# Binding a hydrophobic patch with a charged rim on an Rrf2 family regulator

This site asks a binder to cover exposed methionine, proline and phenylalanine side chains while accommodating both positive and negative charges beside them. Burying nonpolar surface is generally favorable, but burying a charge without a partner is costly. The target is an Rrf2 family transcriptional regulator from a Chloroflexota bacterium. All structures and binding effects described here are computed, not measured.

Target sequence: MRMRFSMKTEYGVRAALELAGNAGRGALQSGEIARRQGIPGPFLDQVLMTLRRAGLVSSTRGPHGGHELARRPDQIRLDQVIACLEGNGLRSRQEDGAGAGDSQVLAQVTERAEQAAREVFASHTLADCLRLRRAESRVFHGIFHSAPANRKDA

Starting binder: MSEEERREALIKRLEEILKEFEEAEDEEDEDKAMKSLAFAVAEAIEAGGDYSPDVRALLKKLFQLLAEGAPAEDIIEALKELIEALKKE

The binder lays its helices 2 and 3 against a patch formed by target Met7, Pro40, Pro42 and Phe43, with target Arg4 and Glu10 at the rim. Each mutant is made from and compared with the reference, the best design so far, which is initially the starting binder. Substitutions always refer to the binder.

## The Met7–Phe43 patch and its charged rim

Ala38Pro changes a helix 2 residue whose methyl group rests against target Met7 and Phe43. The mutant scores far below the reference. It has no reliably modelled binding position, so new contacts cannot be assigned. Proline lacks the amide hydrogen needed for helical hydrogen bonding, and its ring probably disturbs a close fit suited to alanine.

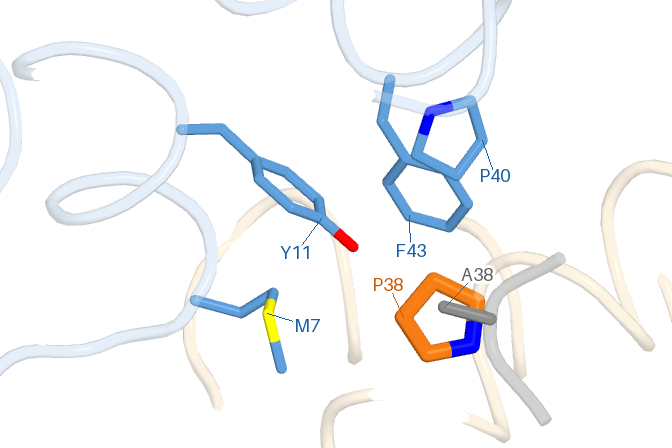
Ala38Pro beside target Met7, Tyr11, Pro40 and Phe43, with the old side chain gray, the new one orange and target residues blue. Dashes in these pictures mark polar contacts in a single prediction; the description keeps to bonds found in a majority of the models.

Leu66Phe alters the helix 3 residue that meets the same target pair, Met7 and Phe43. Predicted binding is much weaker, and the arrangement of the complex becomes uncertain. Both side chains are hydrophobic, which suggests that shape matters too: a broad, rigid ring may not fit where branched leucine does.

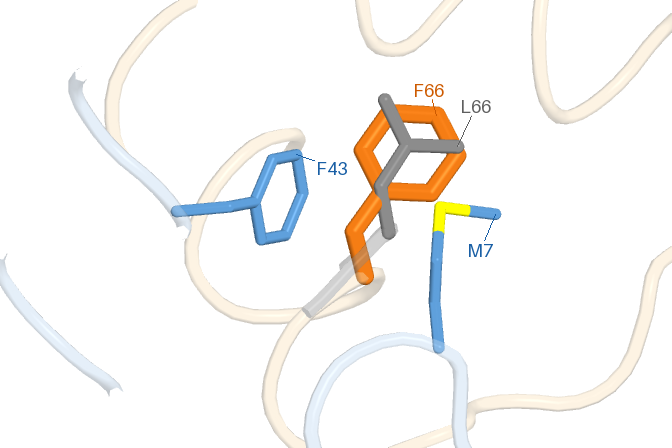
Leu66Phe with target Met7 and Phe43.

Lys35Leu replaces a helix 2 lysine that forms a salt bridge with target Glu10 and lies near the like charge of target Arg14. The substitution is computed to be strongly unfavorable. No dependable complex emerges, but leucine cannot pair with a carboxylate, and losing that pairing probably outweighs any relief from repulsion.

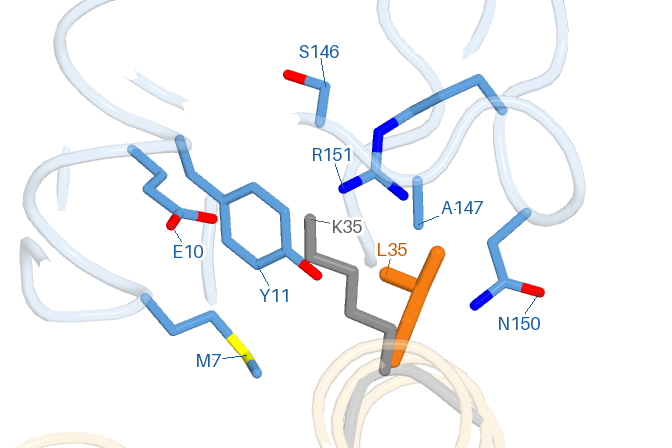
Lys35Leu, overlaid on the reference's bound position, with nearby target residues including Met7, Glu10 and Tyr11.

Leu66Asn puts a polar amide in place of the leucine that contacts target Met7 and Phe43. This mutant is predicted to bind far more weakly, and it cannot be placed on the target with confidence. Asparagine is branched like leucine, but is likely too short and too polar to cover this surface.

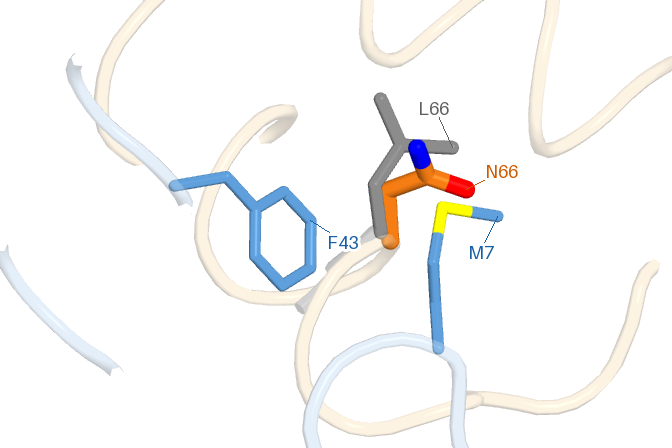
Leu66Asn with target Met7 and Phe43.

Asp31Glu lengthens a helix 2 acid that pairs with target Arg4 and sits close to the negative charge of target Glu10. Predicted binding is essentially unchanged, and the starting binder remains the reference. The glutamate forms its salt bridge with target Arg2 instead, while staying near Glu10. One arginine partner appears to be about as useful as the other.

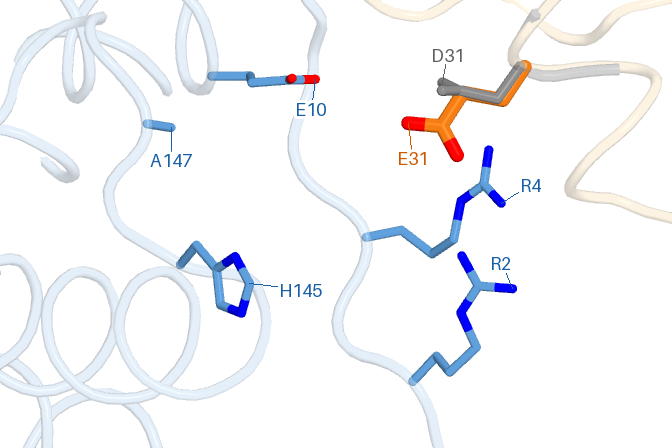
Asp31Glu among target Arg2, Arg4, Glu10, His145 and Ala147.

## The helix 3 face

Phe63Val trades an aromatic ring that lies against target Pro42 and Phe43 for a compact, branched side chain. The modelled interface improves, and this mutant becomes the reference. Valine still touches both target residues, while on helix 2, binder Ala42 gains contact with target Pro40 and binder Ile45 with target Pro42. The smaller side chain may let the neighboring helix settle closer to the prolines. Subsequent mutants are built on this Val63 design.

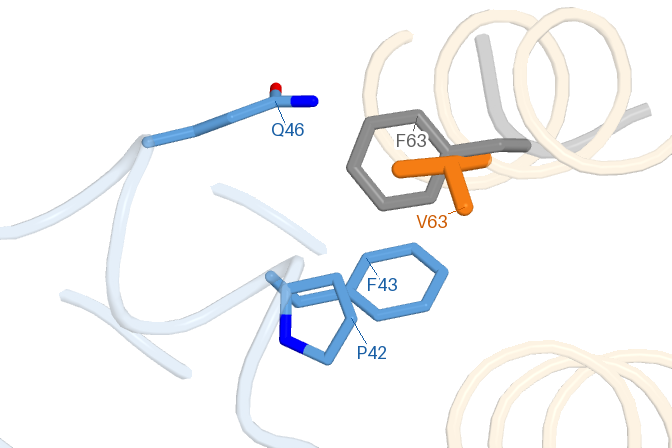
Phe63Val facing target Pro42, Phe43 and Gln46.

Leu66Glu introduces a charge where leucine, in the new reference, contacts target Met7 and Phe43. The mutant scores far below that reference and yields no trustworthy bound structure. A carboxylate would presumably have to shed water against nonpolar side chains with little compensation. Together with the phenylalanine and asparagine mutants, this suggests that binder position 66 needs both leucine's shape and its hydrophobicity.

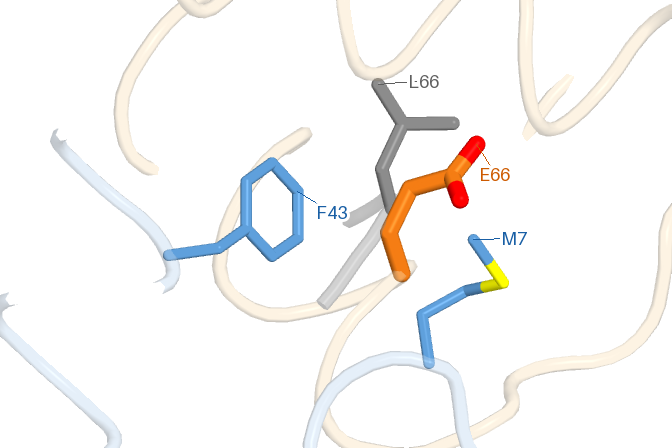
Leu66Glu with target Met7 and Phe43.

Glu68Pro changes a helix 3 residue that only grazes target Ser6. Predicted binding is weaker. The proline makes marginal contact with target Ser6 and Lys8, which does little to explain the result. It may distort the backbone next to binder Ala67, which in the reference forms a main-chain hydrogen bond with target Lys8.

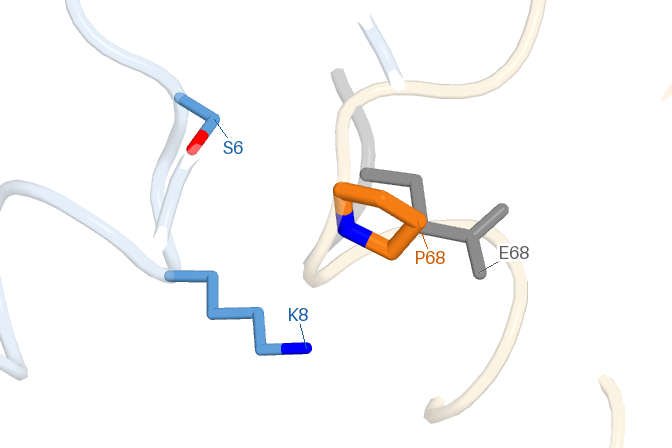
Glu68Pro near target Ser6 and Lys8.

Val63Ile adds one carbon to the valine that touches target Pro42 and Phe43. The modelled interface deteriorates, so valine stays. Isoleucine keeps the contact with Pro42 but loses Phe43, and the backbone hydrogen bond between binder Ala67 and target Lys8 disappears. A new contact between binder Glu27 and target Arg93 does not compensate. As with the original phenylalanine, extra bulk here seems to shift how the binder sits.

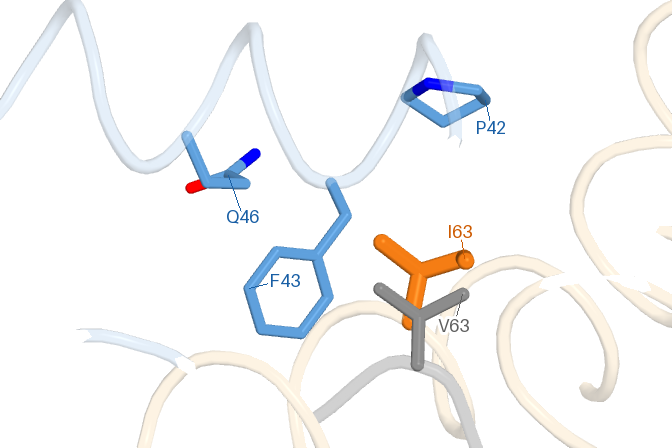
Val63Ile facing target Pro42, Phe43 and Gln46.

## Along helix 2

Glu27Lys reverses the charge of a residue that forms a salt bridge with target Arg4 in the reference. The substitution is computed to be unfavorable. The lysine finds no lasting partner on the target, and the likely cost is the lost ion pair, perhaps with added repulsion from the arginine.

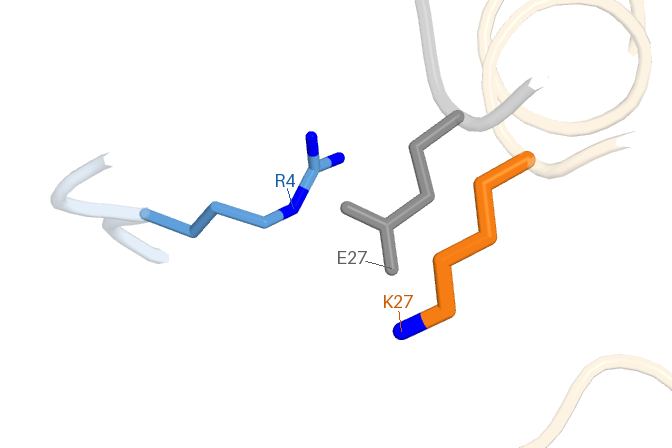
Glu27Lys with target Arg4.

Phe39His swaps the ring lying against target Pro40 for a smaller, more polar one. The mutant is predicted to bind more weakly. Histidine loses the proline contact and merely brushes target Tyr11. Aromatic faces often associate well with proline rings, and phenylalanine probably offers the better nonpolar cover here.

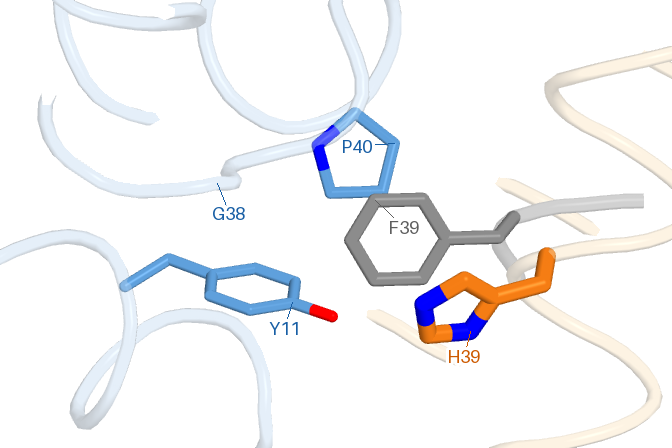
Phe39His beside target Tyr11, Gly38 and Pro40.

Ala38Gly removes the methyl group that meets target Met7 and Phe43. The modelled interface deteriorates sharply. Glycine retains only a faint contact with Phe43 and none with Met7. The deletion likely leaves a gap in the hydrophobic contact, and glycine's flexibility may also destabilize the helix.

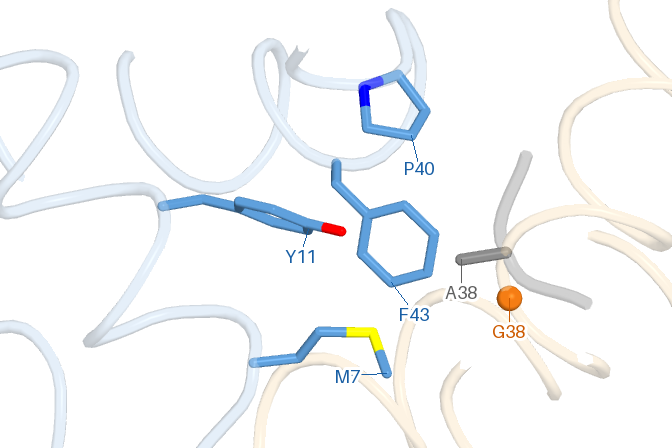
Ala38Gly with target Met7, Tyr11, Pro40 and Phe43.

Ala38Tyr places a large aromatic side chain at that same contact with target Met7 and Phe43. It scores far below the reference, with no well-defined binding mode. Tyrosine is probably too large for the space. Taken together, the proline, glycine and tyrosine mutants point to a need for a small, helix-forming side chain at binder position 38.

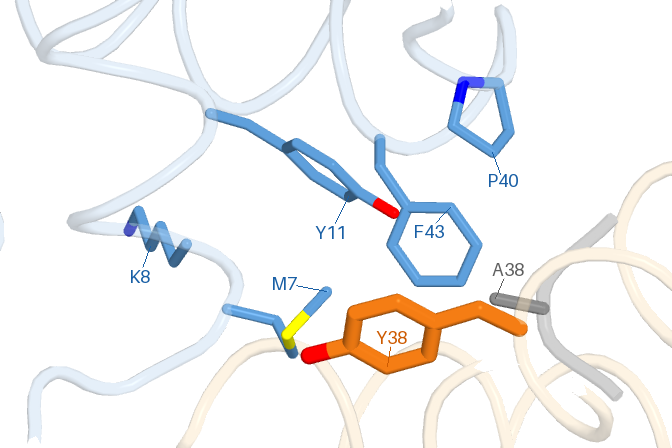
Ala38Tyr among target Met7, Lys8, Tyr11, Pro40 and Phe43.

## Helix 3 around target Phe43

Val63Ser puts a small hydroxyl-bearing residue where valine contacts target Pro42 and Phe43. Predicted binding is much weaker, and the binder's placement is no longer reliable. Smaller is therefore not always better at this position. Serine probably supplies too little nonpolar surface, whereas valine covers the site without crowding it.

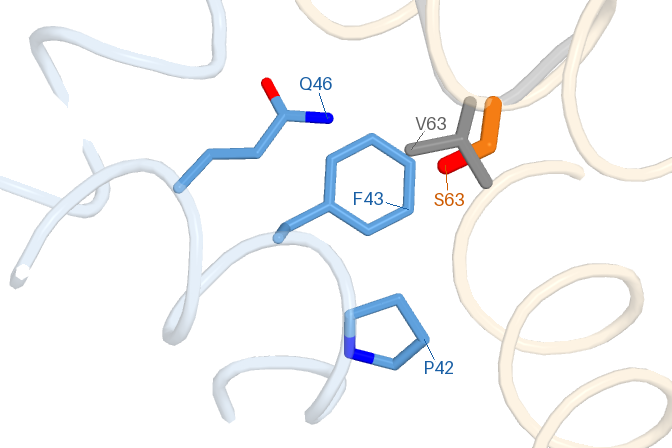
Val63Ser, overlaid on the reference's bound position, with target Pro42, Phe43 and Gln46.

Ala67Leu enlarges a residue that touches target Phe43 and shares a backbone hydrogen bond with target Lys8. The mutant is predicted to bind far more tightly and becomes the reference. Leucine preserves the hydrogen bond, and its side chain lies against target Lys8 and Gln46 as well as Phe43. Binder Ala42 also gains contact with target Phe43. The leucine likely fills space that alanine leaves open, extending the hydrophobic contact onto the carbon-rich stems of the neighboring polar residues.

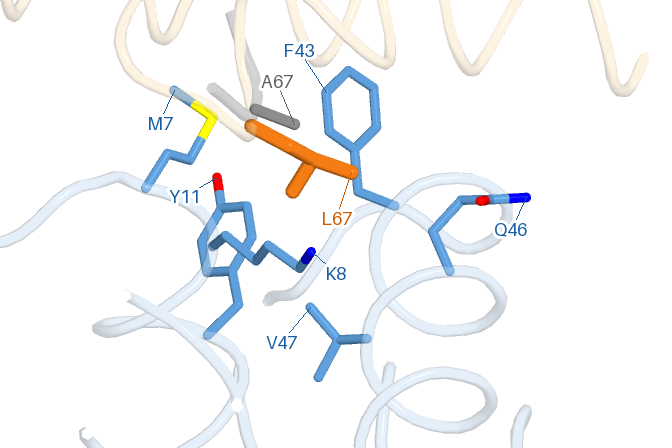
Ala67Leu among target Met7, Lys8, Tyr11, Phe43, Gln46 and Val47.

## The interface as a whole

The best design is Phe63Val/Ala67Leu. It scores far above the starting binder, and its interface is predicted with confidence.

Final binder: MSEEERREALIKRLEEILKEFEEAEDEEDEDKAMKSLAFAVAEAIEAGGDYSPDVRALLKKLVQLLLEGAPAEDIIEALKELIEALKKE

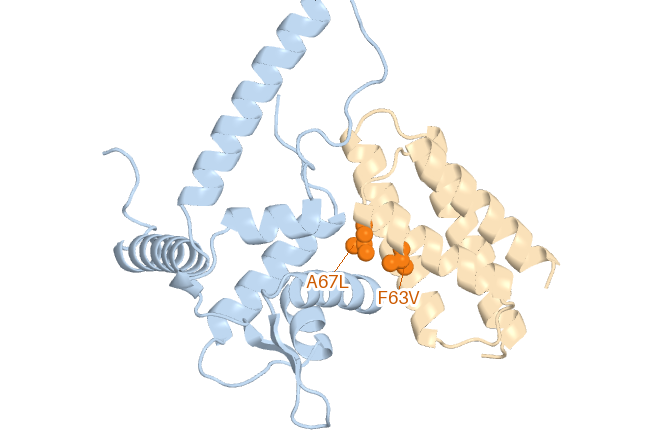
The whole final complex, with the target pale blue, the binder pale orange and the Phe63Val/Ala67Leu side chains as orange spheres.

The predictions favor a binder that surrounds target Phe43 with nonpolar side chains of closely matched size. On the binder, that means alanine at 38 and leucine at 66, both also touching target Met7, with compact valine at 63 and the longer leucine at 67. Binder Phe39 covers target Pro40, where its nonpolar ring is preferred to histidine. Binder Ala42, Ile45 and Glu46 lie against target Pro42, although no mutant tests them.

At the rim, the models favor complementary charges: acids at binder positions 27 and 31 for target Arg4, and lysine at 35 for target Glu10. Position 31 accepts either aspartate or glutamate, the latter pairing with target Arg2. The backbone hydrogen bond from binder position 67 to target Lys8 appears worth preserving. The final model also shows a hydrogen bond from binder Gln64 to target Gln46 and a salt bridge from binder Glu68 to target Lys8, whose separate contributions are unknown.

The predictions argue against proline at binder positions 38 and 68, glycine at 38, polar side chains at 63 and 66, and loss of the charge pairs at 27 and 35. They favor added bulk at 67, where there seems to be room for it, and disfavor anything larger than alanine at 38, valine at 63 or leucine at 66 among the residues tried.